# An antibody Fv against a Corallococcus YCII-related protein

The target is a YCII-related domain-containing protein from Corallococcus, possibly a single domain of it.

Target sequence: MSTDGTYLAVFLSNKMSPRWRAWYAMSDDERRAKDEEGFSALRAWDEKHRDVIVYEGGPLGKTKRTSPDGVADVVNELTVFVVVRAPSHEAAAKLFENHPHFTIFPCDAVDVMPLLSGLPKA

Starting Fv, numbered sequentially along each chain: VH: EVQLVESGGGLVQPGGSLRLSCAASGFRLKYYEIHWVRQAPGKGLEWVASILAGARLISYADSVKGRFTISADTSKNTAYLQMNSLRAEDTAVYYCARDDLTFLFMPNQPVELLYWGQGTLVTVSS VL: DIQMTQSPSSLSASVGDRVTITCRASQSFIDDVAWYQQKPGKAPKLLIYSNEFLKSGVPSRFSGSRSGTDFTLTISSLQPEDFATYYCQQDSDKITFGQGTKVEIK

Computed backbone of the complex, before any changes:
């Protein structure tokens, strides 16, 4: 009960979203100002939450999907991840309220999921 | 204001080498993907290479892999394309270009090249 | 790599004409296409992103669409400033461009 859990947070976005379209509708000067504001805010967010960040994670590059049909190049919505510690699943999710990815950059959502134990013992 | 300025083009013999520079201003280069795109005289656009310096992520077109090396010096806010073993078919105007997002946001999505430099001409000729 | 086959390679049209340019992808699961305009002696300029959306400042006479692996750029009423070469571009793994379409104004 007093032991914090570990949670994976994965930010979700794609260039088809309404928020992304609003980003492209800005002027170049407006986007540049947003970039500078956003980088500062992201650094501040990371510094404020340093004590609960278990693994910094980072941006996710291009996707290869392995399936029974082999390896293919695909596009998905998984953009950035971080691993955090929190006293509950709800508390973990609340860490990301008003995150700079939503307030400044055109990110759509973040999924926060507990990291469960490894393979069960026989 | 975002600007990209290429330099280092010129005339070179087959088998020779050149180093191109892309000086960036108005943004911090280490946070953005920088691309080299070339255009042979009277021909279309061909992507050459990309670098995301902050993530040490580098990619090359098959036509240049093993001969060209992309790099960046973030303290000088400049990307480089080292071109070795040059061939006549490498003759082109070389552009550097940047997408409109930082790698911190959406490097997993298809790139659109929003900002372009003016280009620098490389001529490979005997 | 995904190949983009662009057609026609060139065309001549009068001011006011409707012009259509097509790109076809070599694979059925290519994601989105961008369109670029390039005027002589200049760097390319982004016109359309995500198949159909206009970059800020691009006139509304430009439009884009997709049907399966076929991507289309349309200029509804050609203007003198529209003479240029147009390129489509994909990026599912590595960037590839179509061969280009030169639009000449009579």
């Amino acid at each position: 009960m007093s032991t914090d859990g570990t949670y994976l947070a994965v930010f979700l976005s794609n260039k088809m979203s309404p928020r992304w379209r609003a980003w492209y509708a800005m002027s170049d000067d407006e986007r540049r100002a947003k970039d500078e504001e956003g980088f500062s805010a992201l650094r501040a967010w990371d510094e404020k939450h340093r004590d609960v960040i278990v693994y910094e994670g980072g941006p996710l590059g291009k996707t290869k999907r392995t399936s029974p049909d082999g390896v293919a190049d695909v596009v998905n919505e998984l953009t950035v991840f971080v691993v955090v510690r929190a006293p509950s699943h709800e508390a973990a999710a609340k860490l990301f309220e008003n995150h700079p990815h939503f307030t400044i950059f055109p990110c759509d959502a973040v999924d926060v999921m507990p990291l469960l134990s490894g393979l069960p013992k026989a | 204001e975002v600007q990209l300025v290429e330099s280092g083009g010129g005339l070179v013999q087959p088998g020779g080498s050149l180093r191109l520079s892309c000086a960036a201003s108005g943004f911090r280069l280490k946070y953005y993907e920088i691309h080299w795109v070339r255009q042979a005289p009277g021909k279309g656009l061909e992507w050459v290479a990309s670098i995301l310096a902050g993530a040490r992520l580098i990619s090359y077109a098959d036509s240049v892999k093993g001969r060209f090396t992309i790099s960046a010096d973030t303290s000088k806010n400049t990307a480089y394309l080292q071109m070795n073993s040059l061939r006549a078919e490498d003759t082109a105007v070389y552009y550097c270009a940047r997408d409109d997002l930082t790698f911190l946001f959406m490097p997993n999505q298809p790139v659109e090249l929003l900002y372009w430099g003016q280009g620098t001409l490389v001529t490979v000729s005997s | 790599d995904i190949q983009m086959t662009q057609s026609p390679s060139s065309l001549s049209a009068s001011v006011g004409d409707r012009v259509t340019i097509t790109c076809r992808a070599s694979q059925s699961f290519i994601d989105d296409v961008a369109w670029y305009q390039q005027k002589p002696g200049k760097a390319p300029k982004l016109l359309i992103y995500s198949n159909e959306f206009l970059k800020s400042g691009v006139p509304s006479r430009f439009s884009g669409s997709r049907s399966g692996t076929d991507f289309t750029l349309t200029i509804s009423s050609l203007q003198p400033e529209d003479f240029a070469t147009y390129y489509c571009q994909q990026d599912s793994d590595k960037i590839t461009f179509g061969q280009g379409t030169k639009v000449e104004i009579k």

The structures and binding effects described here are computed predictions, plausible as estimates but never measured.

## Along heavy CDR-H3

The first mutant, heavy L114→F, leaves predicted affinity about the same. The leucine only grazes target R31, whereas the phenylalanine rests against target Y24. Meanwhile heavy E112 loses its hydrogen bond to that tyrosine, and heavy F105 and M106 lose some packing, which may cancel the gain. The starting Fv remains the template, the best design so far and the basis of the next mutant.

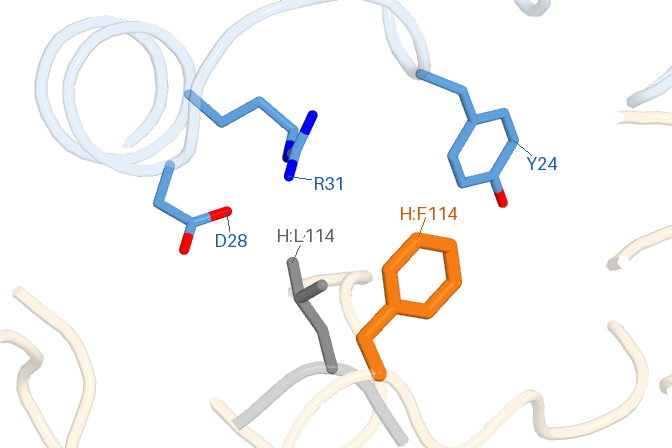
Heavy L114→F with target Y24, D28 and R31, showing the old side chain in gray, the new one in orange and target residues in blue. Here and below, any dashes link polar atoms that lie close in one sampled model; the text goes by what most predictions agree on, which may be fewer bonds.

With heavy L101→G, F105→Y and V111→I together, predicted affinity holds level. Glycine gives up the contact with target W20. The tyrosine leaves target W20 and H101 and hydrogen-bonds to W23, while the isoleucine reaches target K62. Heavy N108 and Q109 lose hydrogen bonds to the target backbone, so gains and losses may balance. The template is unchanged.

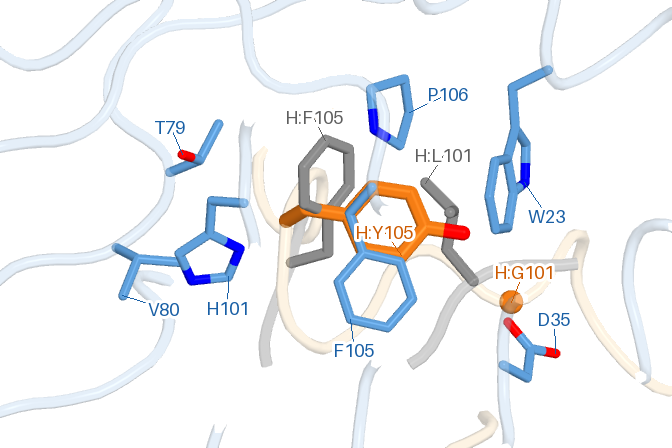
Heavy F105→Y and L101→G, with target residues including W23, H101, F105 and P106.

Heavy R98→K with L101→K likewise makes little difference to predicted affinity and is set aside. Heavy K98 loses the arginine's faint contact with target D35, and heavy K101 trades packing against target W20 for a glancing approach to Y24. Elsewhere, light D32 gains a salt bridge to target K15. Since mutants bearing glycine or lysine at heavy 101 both match the template, the leucine appears dispensable.

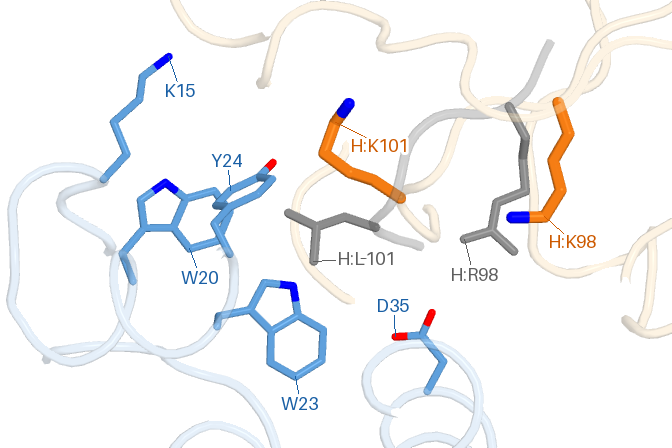
Heavy L101→K and R98→K, with target W20, W23, Y24 and D35.

Combining heavy N108→Q, heavy E112→W and light Y49→E gives no clear change in predicted affinity. The glutamine hydrogen-bonds to target T63, N76 and L78, but the backbone pairing with target L60 disappears. The tryptophan forfeits the salt bridge to target K15, and light E49 keeps target Y24 while losing W20. The whole binding pose shifts, which obscures the individual effects, and none of the substitutions is kept.

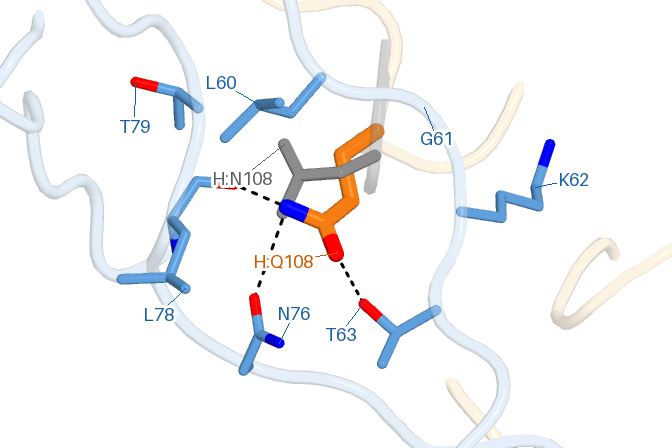
Heavy N108→Q among target L60, G61, T63, N76 and L78.

Heavy P107→L raises predicted affinity and becomes the template. Both side chains lie against target P59, so the visible differences are elsewhere. Heavy F103 moves from target P59 to F39, heavy L104 gains target P59, and light K55 hydrogen-bonds to the backbone of target Y24. Replacing the rigid proline may let the loop settle better while keeping a nonpolar group at this spot.

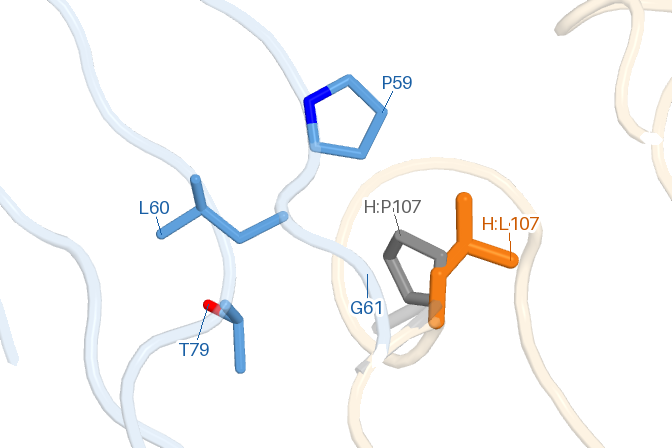
Heavy P107→L beside target P59, L60, G61 and T79.

## The CDR-H3 tip and light CDR-L2

When heavy L104→F, heavy F105→L and light F53→L are made together, predicted affinity falls, and the mutant is dropped. Heavy F104 touches the same target residues as the leucine, F39 and P59. Heavy L105 exchanges target H101 for W20 and W23, and light L53 holds target M16 but loses R21. That loss, or reduced packing by heavy Y32 and P110, could contribute, but no single substitution can be blamed.

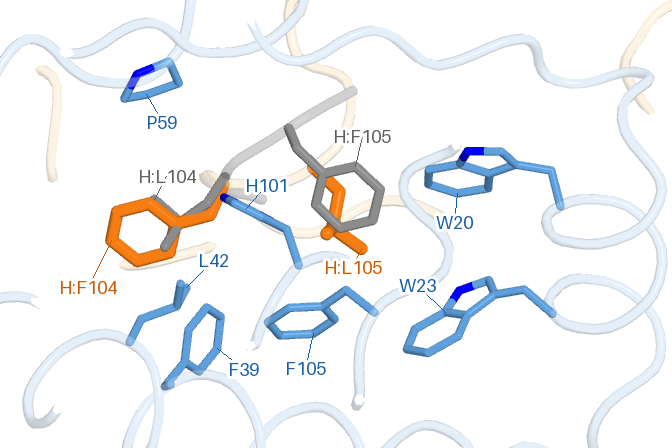
Heavy F105→L and L104→F, with target W20, W23, F39, P59, H101 and F105.

Light S50→F also lowers predicted affinity. The serine just brushes target K15 and M16, and the phenylalanine packs against both, yet heavy Y32 loses its packing with target D35 and heavy L104 parts from target P59. The bulky ring may improve its own contacts at the expense of the wider fit. The template keeps serine.

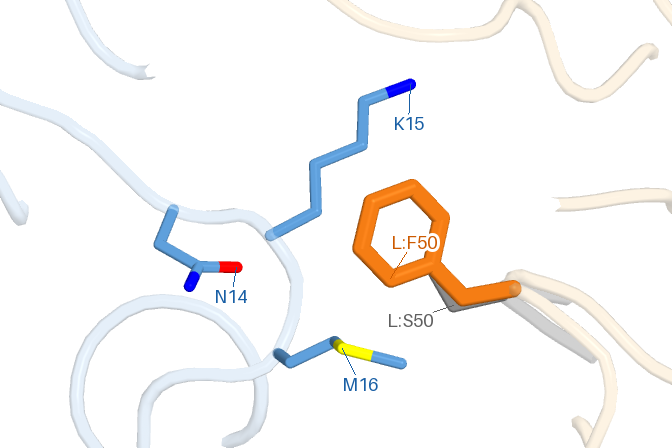
Light S50→F next to target N14, K15 and M16.

## Heavy CDR-H1 and the length of CDR-H3

For heavy Y32→A, predicted affinity is lower. The tyrosine both hydrogen-bonds to target D35 and lies against it, while alanine makes no lasting contact. Light K55 also loses its hold on target Y24. A side chain long enough to offer a hydroxyl to the aspartate seems valuable here, and tyrosine stays.

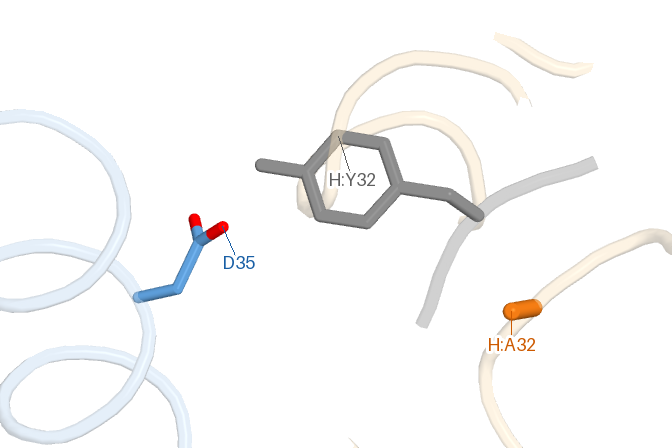
Heavy Y32→A with target D35.

Heavy L114→E leaves predicted affinity essentially where it was. A marginal contact with target R31 becomes a salt bridge, while heavy L104 loses target P59 and light K55 loses its hydrogen bond to target Y24. The ion pair may only repay the cost of stripping water from its charges. Neither glutamate nor phenylalanine improves on leucine, which is retained.

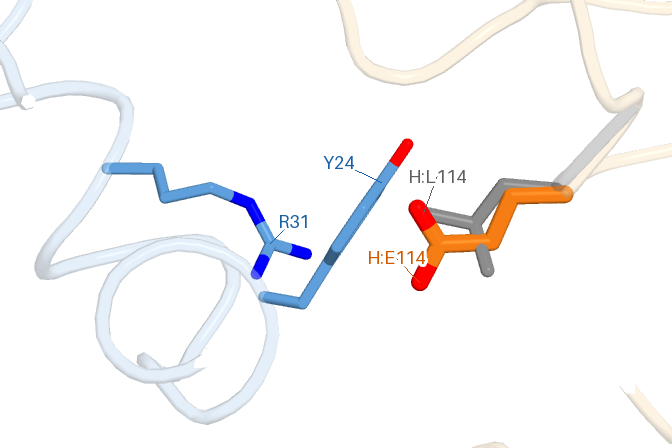
Heavy L114→E with target Y24 and R31.

In the mutant carrying heavy L104→M, L107→F and E112→P, predicted affinity falls steeply. The methionine loses target F39 and only skims P59, the phenylalanine leaves target P59 for S13 and W20, and the proline removes the salt bridge to target K15. An earlier mutant loses that bridge without a net penalty, so disrupted packing around target P59, or proline's constraint on the backbone, seems a likelier cause. These effects cannot be separated, and the template stands.

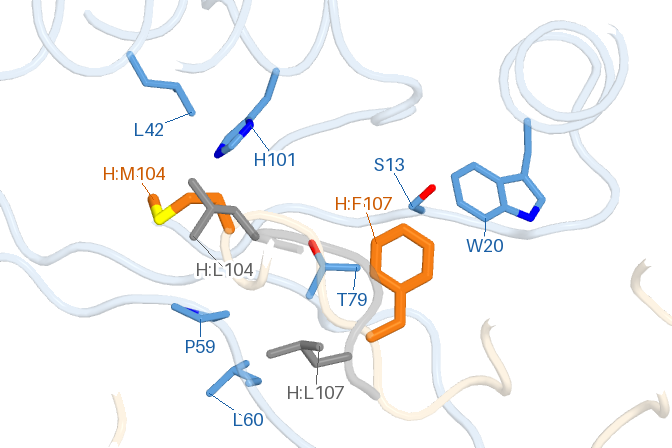
Heavy L107→F and L104→M, with target residues including S13, W20, L42 and P59.

## Light CDR-L3 and the heavy-chain periphery

Pairing heavy Y115→F with light D93→N lowers predicted affinity, so neither is carried forward. Both preserve shape and packing but remove polar bonds. Without its hydroxyl, heavy 115 no longer hydrogen-bonds to target D28 and R31. Without its charge, light 93 loses the salt bridge to target K64, though it also escapes repulsion from target D73. Either loss could account for the decline.

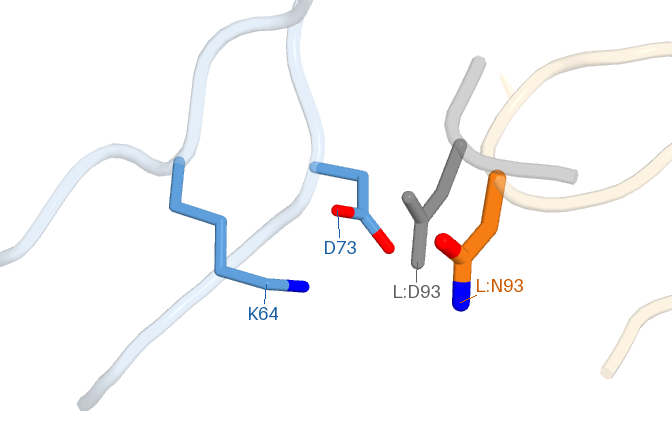
Light D93→N with target K64 and D73.

With heavy A55→F and light S92→L, predicted affinity rises, and both enter the template. In CDR-H2, the phenylalanine reaches target P59 from a position that had no stable contact. The leucine packs against target D73 and V74, where serine came only fleetingly near K62 and D73. Added nonpolar contact plausibly outweighs the packing lost by heavy Y32 and light D31, though each substitution's share is unknown.

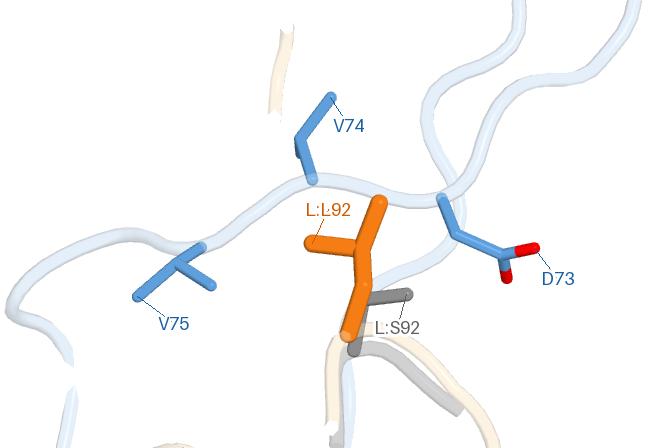
Light S92→L beside target D73, V74 and V75.

## CDR-H3 and the light chain around target Y24 and D73 to N76

Heavy Q109→K with the framework substitution light Y49→W gives lower predicted affinity. The glutamine lies along target K15 and hydrogen-bonds to the backbone of target N76. Lysine does neither, perhaps because the positive charge of target K15 repels it. Light W49 contacts target Y24 just as the tyrosine does, which points toward the heavy substitution without isolating it. Both are discarded.

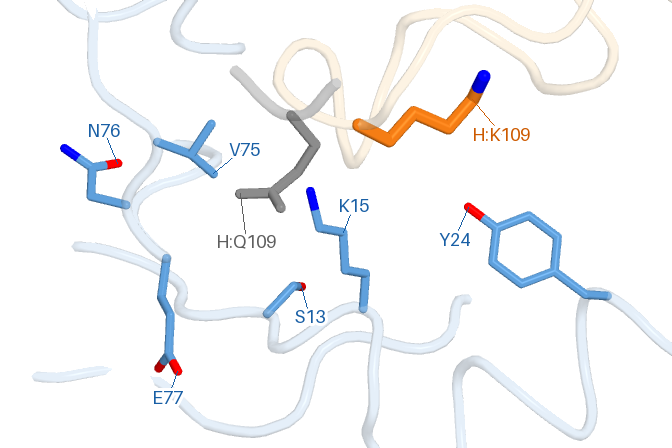
Heavy Q109→K, with target S13, K15, Y24, V75 and N76.

Heavy L101→N, heavy F105→I and light F29→N together yield higher predicted affinity, and this mutant becomes the template. Heavy N101 replaces packing against target W20 with hydrogen bonds to target W23, Y24 and R31, a role suited to an amide that can both donate and accept. Heavy I105 leaves target H101 and nestles among target W20, W23 and F105. Light N29 turns a weak contact into a hydrogen bond to the backbone of target D73. Leucine at heavy 105 reaches the same aromatic partners in a mutant that fares worse, so the new hydrogen bonds are an attractive, though unproven, explanation.

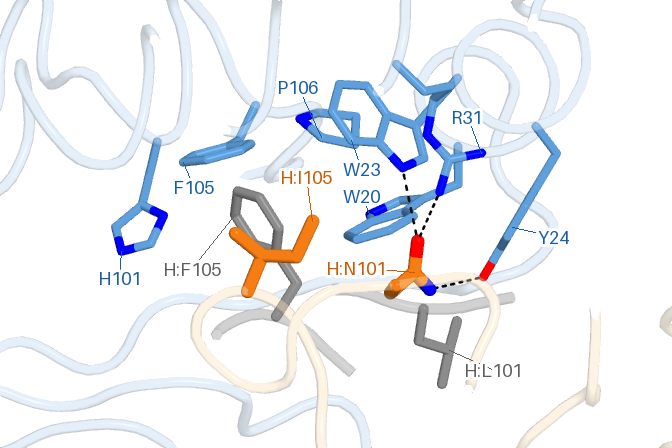
Heavy F105→I and L101→N, with target W20, W23, Y24, R31 and F105.

## The assembled interface

This last template is the best design overall, with predicted affinity far higher than that of the starting Fv and a confidently modelled interface. It carries heavy A55→F, L101→N, F105→I and P107→L, together with light F29→N and S92→L.

Final Fv: VH: EVQLVESGGGLVQPGGSLRLSCAASGFRLKYYEIHWVRQAPGKGLEWVASILAGFRLISYADSVKGRFTISADTSKNTAYLQMNSLRAEDTAVYYCARDDNTFLIMLNQPVELLYWGQGTLVTVSS VL: DIQMTQSPSSLSASVGDRVTITCRASQSNIDDVAWYQQKPGKAPKLLIYSNEFLKSGVPSRFSGSRSGTDFTLTISSLQPEDFATYYCQQDLDKITFGQGTKVEIK

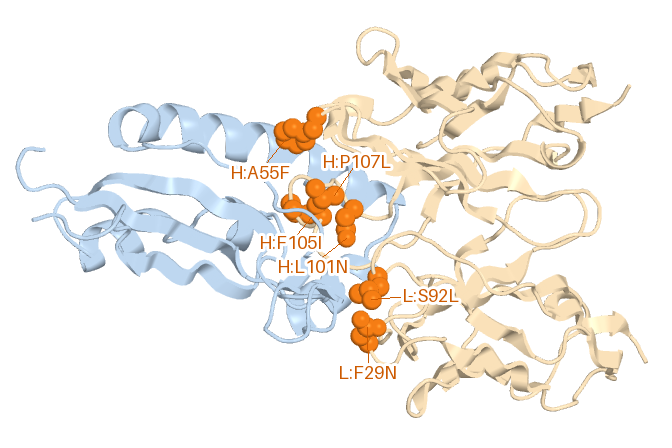
The final complex, with the target in pale blue, the Fv in pale orange and the side chains that differ from the start as orange spheres.

The predictions favor an interface carried by heavy CDR-H3, with nonpolar side chains on two patches. Heavy L104 and L107, helped by heavy F55, cover target F39 and P59, while heavy I105 and M106 meet the region around target W20. Light L92 adds packing at target V74. Of the adopted substitutions, only heavy P107→L is shown to raise predicted affinity by itself.

Around these patches, the predictions favor neutral hydrogen-bonding groups: an amide at heavy 101 for target W23, Y24 and R31, amides at heavy 108, heavy 109 and light 29 for the target backbone, and tyrosines at heavy 32 and 115 for target D35 and D28. An acidic residue at light 93 complements target K64, although an extra salt bridge from heavy 114 brings no predicted gain.

The clearest things to avoid are a bulky ring at light 50 and truncation of heavy Y32. On the weaker evidence of combined substitutions, the predictions also disfavor lysine at heavy 109, proline at heavy 112, and replacements that draw heavy 104 and 107 away from target F39 and P59.